The target was 5-hydroxyisourate hydrolase from Boreoeutheria, an enzyme of uric acid breakdown. Its site for this antibody Fv comprised several strands, the neighbouring loops, part of a helix and the C-terminal tail.

Target sequence: MESGSSPLTTHVLDTTSGLPAGGLGLHLSQLTGLGQQWTELKKSHTDMDGRCPGLLKPGQLQPGTYKLSFDTEGYWKKRGQESFYPYIEVVFTITNESQKFHVPLLLSPWSYTTYRGS

Starting Fv, the initial lead: VH: QVQLQQSGPRLVRPSQTLSLTCAISGDSGSGAVLIDSWIRQSPSRGLEWLGRTRYFLLWTDDYAVSVKSRITVNPDTSRNQFTLQLNSVTPEDTALYYCARLRIDLEDFTKRKTYWGQGTLVTVSS VL: QSALTQPASVSGSPGQSITISCTGTSSDVGYGYYVSWYQQHPDKAPKVLLYEVSRRESGVSSRFSGSKSGNTASLTISGLQAEDQADYHCSSLRNGTEVVFGGGTKLTVL

Co-folded model of the target and the binder:
Amino acid sequence: MESGSSPLTTHVLDTTSGLPAGGLGLHLSQLTGLGQQWTELKKSHTDMDGRCPGLLKPGQLQPGTYKLSFDTEGYWKKRGQESFYPYIEVVFTITNESQKFHVPLLLSPWSYTTYRGS
Amino acid sequence: QVQLQQSGPRLVRPSQTLSLTCAISGDSGSGAVLIDSWIRQSPSRGLEWLGRTRYFLLWTDDYAVSVKSRITVNPDTSRNQFTLQLNSVTPEDTALYYCARLRIDLEDFTKRKTYWGQGTLVTVSS
Amino acid sequence: QSALTQPASVSGSPGQSITISCTGTSSDVGYGYYVSWYQQHPDKAPKVLLYEVSRRESGVSSRFSGSKSGNTASLTISGLQAEDQADYHCSSLRNGTEVVFGGGTKLTVL
Repeated sequence: MESGSSPLTTHVLDTTSGLPAGGLGLHLSQLTGLGQQWTELKKSHTDMDGRCPGLLKPGQLQPGTYKLSFDTEGYWKKRGQESFYPYIEVVFTITNESQKFHVPLLLSPWSYTTYRGS
Repeated sequence: QVQLQQSGPRLVRPSQTLSLTCAISGDSGSGAVLIDSWIRQSPSRGLEWLGRTRYFLLWTDDYAVSVKSRITVNPDTSRNQFTLQLNSVTPEDTALYYCARLRIDLEDFTKRKTYWGQGTLVTVSS
Repeated sequence: QSALTQPASVSGSPGQSITISCTGTSSDVGYGYYVSWYQQHPDKAPKVLLYEVSRRESGVSSRFSGSKSGNTASLTISGLQAEDQADYHCSSLRNGTEVVFGGGTKLTVL
């Protein structure tokens, strides 16, 4: 068990199938350059559980504005499904870096929902 | 304990509408994504998924191509139930009909469980 | 007519291992699509054994395992027991949306 759990996590559910969305490309960016530039921190894919382990390592979270970007077109193309969204971006601000943040995504070809989880 | 209890007619005449109800006890749906489905089974076709209605914030429906023009799956949250309506039935719609609910926890999508109704044998004949 | 192909029957003896196949196409079983497996005893509703090819639903014995290669998914039951005698069904998503089932496989434990 990893006691130093990641301070920023996501979990993606494919609501069409009711299954975790595995193999979904994503990347995490932080707003830098005096608020003018997105700097990529991590590029990865969701695993079979729809999670992205190691999105940020313990201690890496800083106050600031972050963006999670999901390659939903790539996900749906592999499944032979058209989607309204070529990608999805979720932008959020963290002010207390000592907390843990969970940013799940409920995904379908024509809708998505995100929320701050526990 | 979550239980699904089915009700509806056992005999329906051709060209009429088949209506079945699935009542759910022990699960309000709070804290979860809900996927409520109808599946039927016959000796000639085996298991056949008919359609589903899905809930998170809004209800969304998906139907099998073979029945899409004739089917509606309706949630009724006030009675904690969902229904199947299949219009213009023929003898080929004779089958054992099941309802099912897949409940997926919003805090951990790998915490999931599928619950099934007891089945309703529906015969379509003159 | 079932969309996924399963053998009509398989048999095995207590303690043996058996494998049930489920063959489809690149648009349902193939790469990027997930397969589920169900067990159904006579006069009972189906019960989910595996989802996402190889993941066991809560309470399912580790004797049930699954895999996928190309357009074929496989359910393996090890250490066969009399209670495993049942019908087994596979399902997948066709074109990412429509659930399709195999024709079912009757397992007899001799």

All structures and outcomes here were computed by structure prediction, and binding was never measured. Numbering runs sequentially along each chain and follows no antibody scheme.

Heavy-chain R54H replaced a CDR-H2 arginine that hydrogen-bonded to target Thr15 and lay against Thr15 and Thr16. Given this substitution, the model expected essentially unaltered binding, and the starting Fv remained the current lead. The histidine only grazed Thr15, suggesting that the arginine's contacts contributed little.

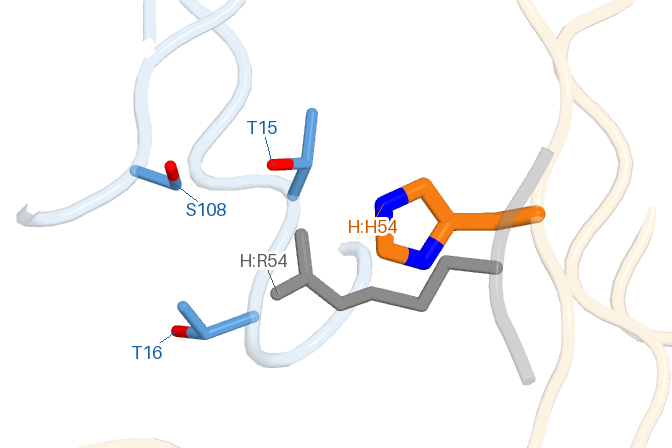
Heavy-chain R54H, with the old side chain in gray, the new one in orange, and target Thr15, Thr16 and Ser108 in blue. These views use one predicted model apiece and draw its polar contacts as dashes; the text counts only contacts that most of the models share.

Heavy-chain I35P changed a CDR-H1 isoleucine that brushed target Thr15, Ser17 and Gly18. As a result, predicted affinity decreased sharply. The mutant could not be placed reliably on the target. Proline restricts the backbone and lacks an amide hydrogen, so it may have distorted the support for the binding loops.

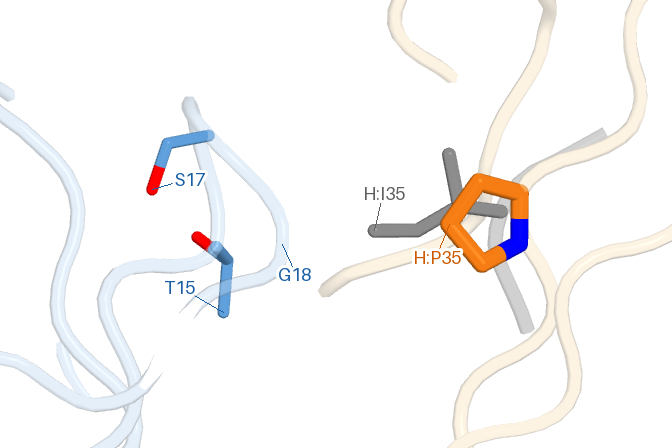
Heavy-chain I35P beside target Thr15, Ser17 and Gly18.

Light-chain N95L altered a CDR-L3 asparagine in faint contact with target Arg79, Gly80 and Gln81. Modelled binding dropped, and no dependable complex emerged. A hydrophobic leucine may have been ill suited to this polar edge.

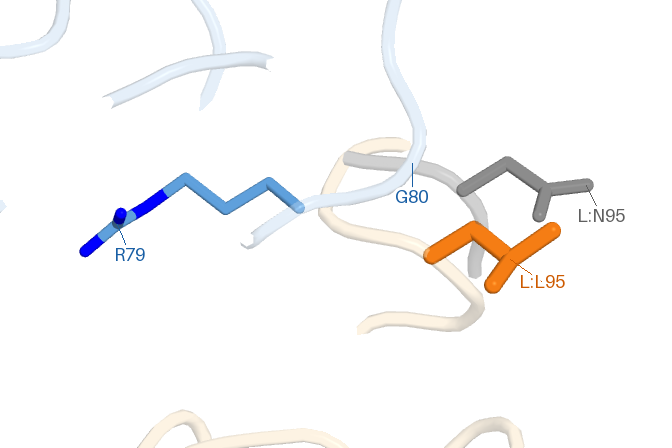
Light-chain N95L near target Arg79 and Gly80.

Heavy-chain E107Q neutralized a CDR-H3 glutamate that hydrogen-bonded to target Ser118, including its backbone. The substitution was predicted to hurt binding, and the pose became uncertain. Glutamine can also form hydrogen bonds, so the charge or the second acceptor oxygen may have mattered.

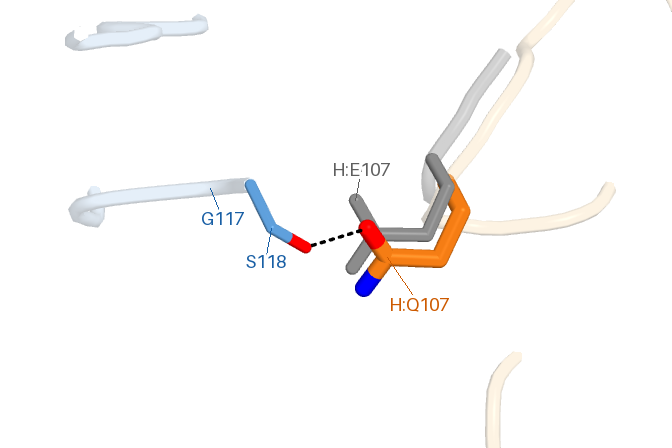
Heavy-chain E107Q with target Gly117 and Ser118.

The next mutant combined heavy-chain R54Y and D108S with light-chain Y33T. The arginine had contacted target Thr15 and Thr16, the aspartate had formed a salt bridge with target Arg51, and the tyrosine had no consistent partner. The computed effect on binding was strongly unfavorable, with no trustworthy pose. Losing the salt bridge was a plausible cause, but the substitutions were not separated.

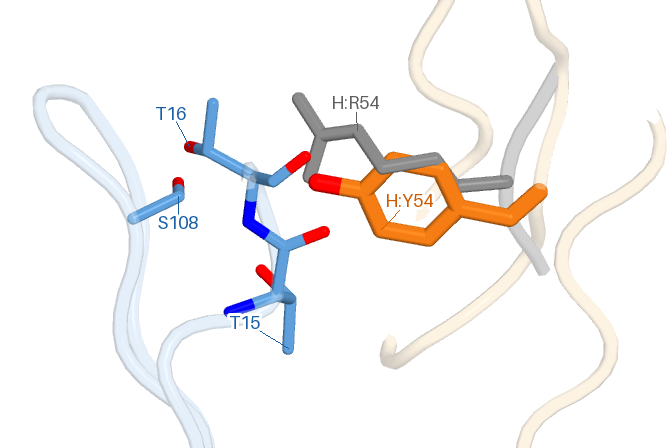
Heavy-chain R54Y, overlaid on the earlier pose, with target Thr15, Thr16 and Ser108.

Heavy-chain F56I replaced a CDR-H2 ring that rested on target Leu106, Thr113 and Tyr115. Given isoleucine here, the model expected improved binding, and the mutant became the current lead. The new side chain packed against target Thr15 and Leu106. Heavy-chain Leu106 also gained contact with target Leu106, while heavy-chain Arg54 lost its packing against target Thr16. The smaller hydrophobic residue probably let the loops settle better around the target leucine.

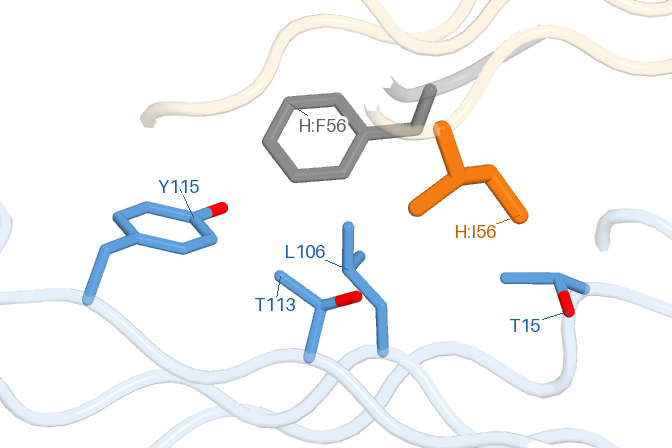
Heavy-chain F56I among target Thr15, Leu106, Thr113 and Tyr115.

Heavy-chain E107D and D108S were then made with light-chain Y33Q. The glutamate had bonded to target Ser118, the aspartate had paired with target Arg51, and the tyrosine had skimmed target Leu19 and Arg79. As a result of these substitutions, predicted affinity decreased greatly, and the binding mode was unresolved. Shortening one acid and removing the other may have broken both polar links, though no single substitution could be blamed.

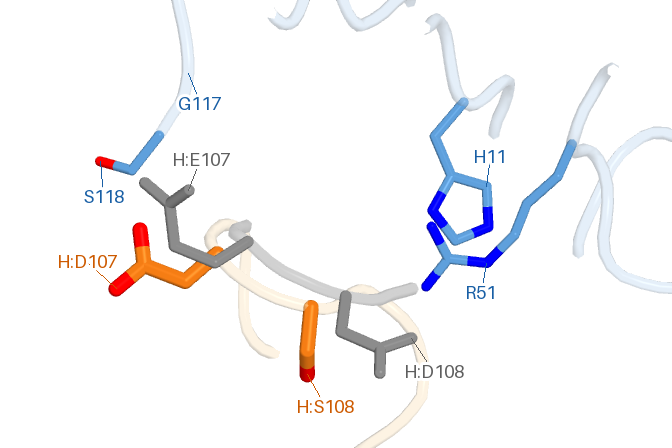
Heavy-chain E107D and D108S, overlaid on the earlier pose, with target His11, Arg51, Gly117 and Ser118.

Heavy-chain F109H changed the CDR-H3 phenylalanine nestled among target His11, Val12, Leu13, Pro104 and Leu106. Modelled binding dropped steeply, leaving no reliable placement. This largely nonpolar patch apparently needed more than a flat ring, histidine being smaller and more polar.

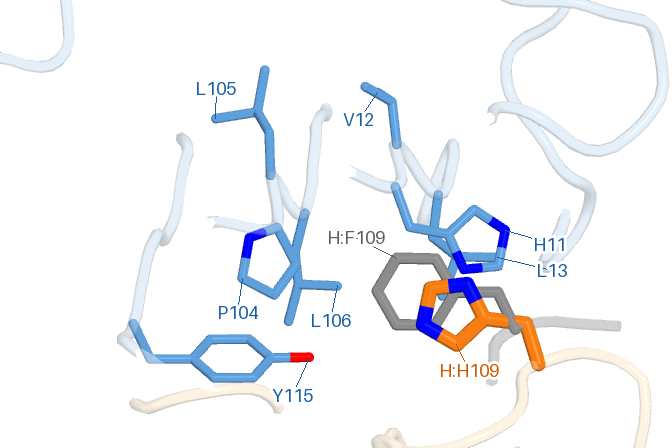
Heavy-chain F109H among target His11, Val12, Leu13, Pro104 and Leu106.

Heavy-chain L106E replaced a CDR-H3 leucine that packed against target Leu106 and Tyr115 and bonded to Tyr115 through its own backbone. It hurt predicted binding. Glutamate kept the backbone hydrogen bond but lost the packing, and heavy-chain Phe109 lost its contact with target Pro104. A charge was probably poorly accommodated on this hydrophobic surface.

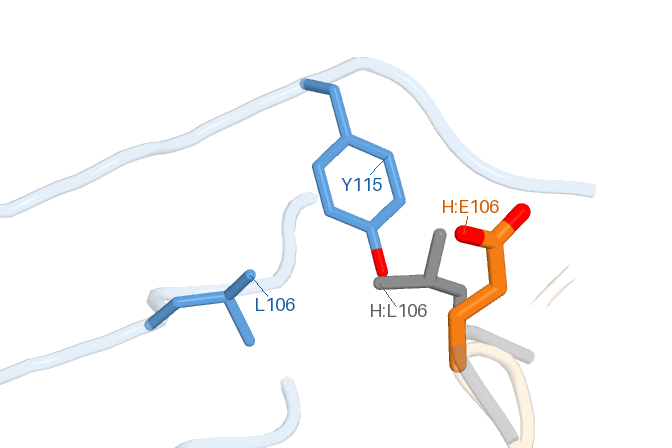
Heavy-chain L106E against target Leu106 and Tyr115.

Heavy-chain I56M and F109Q were combined with light-chain R55V. The isoleucine had touched target Thr15 and Leu106, the phenylalanine had covered the patch around target Leu13, and the arginine had formed a salt bridge with target Asp49. The predicted effect was highly unfavorable, and the complex could not be modelled with confidence. Loss of the phenylalanine was a likely contributor, given heavy-chain F109H, but the other substitutions may have added to it.

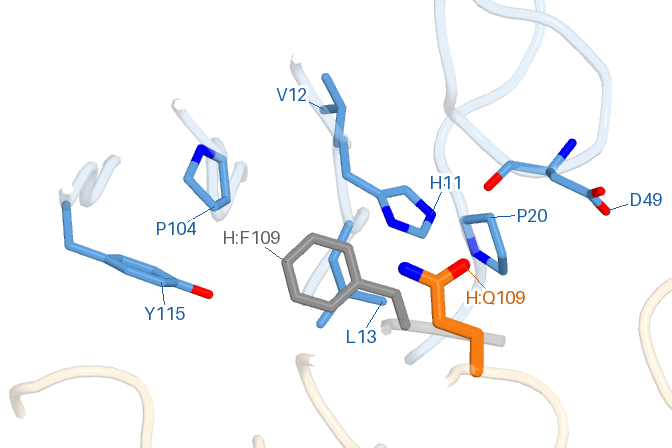
Heavy-chain F109Q, overlaid on the earlier pose, with target His11, Val12, Leu13 and Pro104.

Heavy-chain L102K and R112F came together with light-chain V99Y. The leucine had only brushed target Gly18, the arginine had hydrogen-bonded to that glycine's backbone, and the valine had no stable contact. Given these substitutions, the model expected much improved binding, and the mutant became the current lead.

The lysine bonded to the backbones of target Ser17 and Gly18 and packed against Gly18, the phenylalanine covered target Leu19 and Pro20, and the tyrosine lightly touched target Thr16 and Ser17. Light-chain Tyr33 gained packing against target Lys78, light-chain Tyr34 traded target Leu19 and Arg79 for Asp14, and heavy-chain Arg54 lost a hydrogen bond to target Thr15. Matching both the backbone and the nonpolar side chains of one target loop probably helped, although the credit belonged to the set.

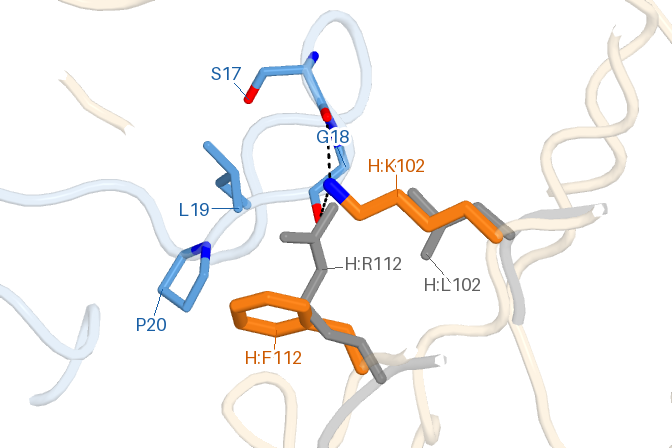
Heavy-chain R112F and L102K along target Ser17, Gly18, Leu19 and Pro20.

Heavy-chain K102N and D108Y, with light-chain Y99G, changed the lysine bonded to target Ser17 and Gly18, the aspartate paired with target Arg51, and the tyrosine bordering target Thr16 and Ser17. As a result, computed affinity decreased markedly, and no credible pose was found. Asparagine may have been too short to reach the loop, and tyrosine could not supply the salt bridge, but each substitution's share was unknown.

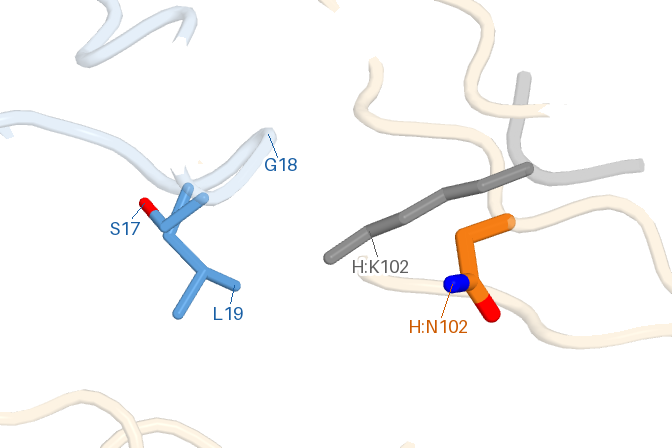
Heavy-chain K102N, overlaid on the earlier pose, with target Ser17, Gly18 and Leu19.

Light-chain Y31D and Y33D replaced two CDR-L1 tyrosines that lay against target Lys78 and Arg79, the first also reaching Gly80. Predicted binding stayed roughly level, and the current lead was kept. Neither aspartate held a steady contact, despite the nearby positive charges. Light-chain Tyr34 regained target Leu19 and Arg79, while heavy-chain Lys102 and Phe112 lost some contacts with target Ser17, Gly18 and Pro20. These shifts may have offset one another.

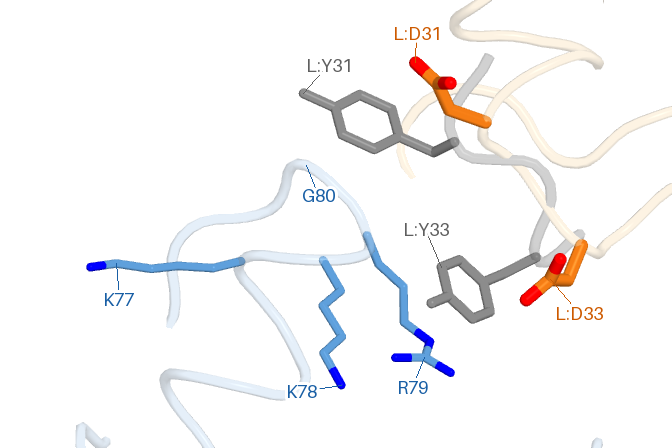
Light-chain Y31D and Y33D facing target Lys77, Lys78, Arg79 and Gly80.

Light-chain Y33D alone removed just one of the rings lying on target Lys78 and Arg79. It was predicted to hurt binding. The aspartate again found no lasting partner, and light-chain Tyr34 lost its packing against target Asp14. The double mutant had not lost that contact, but the contacts did not fully explain why it fared better.

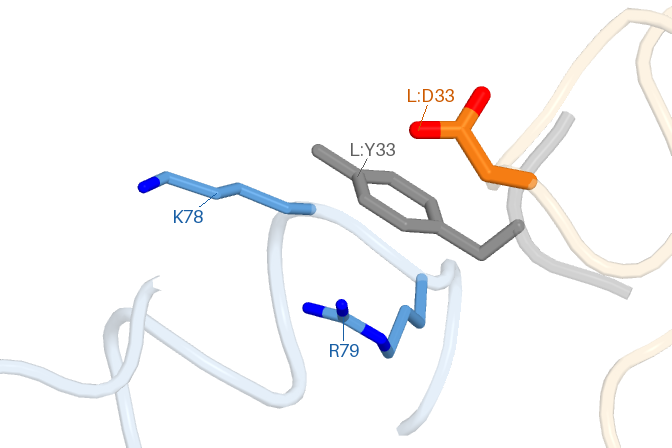
Light-chain Y33D beside target Lys78 and Arg79.

Light-chain N95S changed an asparagine that by then had no persistent target contact. The computed effect was essentially null, and the substitution was not kept. Serine just reached target Gln81. Together with the earlier leucine mutant, this suggested that a small polar residue sufficed here.

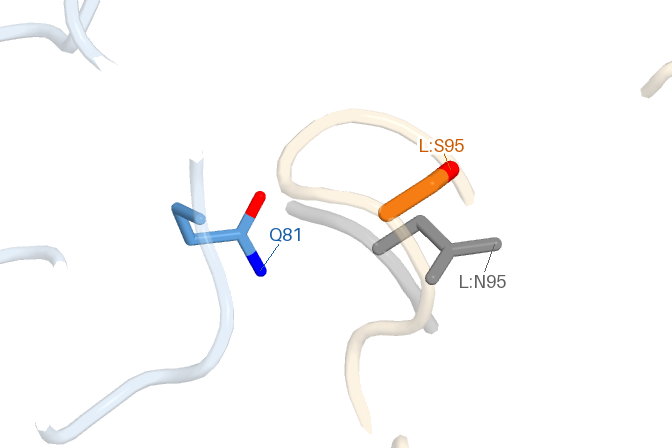
Light-chain N95S near target Gln81.

Heavy-chain R54Y and L57G replaced a CDR-H2 arginine bonded to the backbone of target Thr15 and a leucine resting on target Thr113. Given this pair, the model expected improved binding, and the mutant became the current lead. The tyrosine made only glancing contact with target Thr15 and Trp110, as did the glycine with Thr113, but the backbone of heavy-chain Ile56 gained a hydrogen bond to target Thr113. Glycine may have freed the loop to form it, though neither substitution was tested alone.

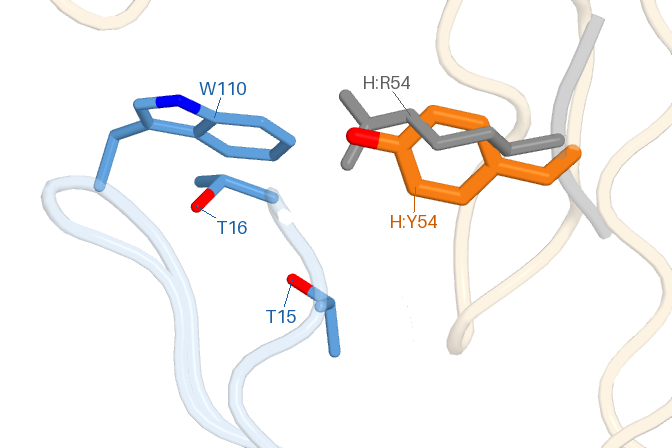
Heavy-chain R54Y with target Thr15, Thr16 and Trp110.

That mutant was the best overall, with a confidently modelled interface and far better predicted binding than the start. It carried heavy-chain R54Y, F56I, L57G, L102K and R112F, plus light-chain V99Y.

Final Fv: VH: QVQLQQSGPRLVRPSQTLSLTCAISGDSGSGAVLIDSWIRQSPSRGLEWLGRTYYIGLWTDDYAVSVKSRITVNPDTSRNQFTLQLNSVTPEDTALYYCARKRIDLEDFTKFKTYWGQGTLVTVSS VL: QSALTQPASVSGSPGQSITISCTGTSSDVGYGYYVSWYQQHPDKAPKVLLYEVSRRESGVSSRFSGSKSGNTASLTISGLQAEDQADYHCSSLRNGTEYVFGGGTKLTVL

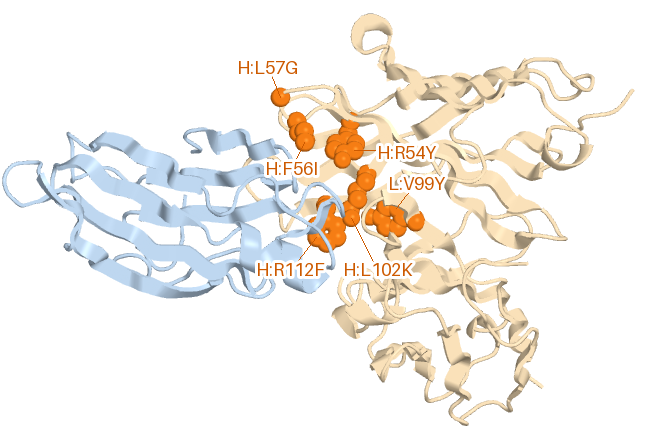
The final complex, with the target in pale blue, the binder in pale orange, and side chains that differ from the start as orange spheres.

The predictions favored an interface carried mainly by CDR-H3. Over the target strands around Leu13, Leu106 and Tyr115, they preferred hydrophobic side chains: heavy-chain Phe109 and Leu106, with isoleucine at heavy-chain position 56 and support from the unvaried heavy-chain Val33 and Ile104. Along the target loop from Thr16 to Pro20, they favored as a set a long hydrogen-bond donor at heavy-chain 102, an aromatic ring at heavy-chain 112 and light-chain Tyr99, which in the final model bonded to the backbone of target Thr16. Heavy-chain Tyr54 and Gly57 were favored as a pair.

The best designs also kept heavy-chain Glu107 at target Ser118, heavy-chain Asp108 at target Arg51 and light-chain Arg55 at target Asp49, although neither salt bridge was tested in isolation. The predictions argued against polar replacements at heavy-chain 106 and 109, glutamine at heavy-chain 107, proline at heavy-chain 35, leucine at light-chain 95 and a lone aspartate substitution at light-chain 33.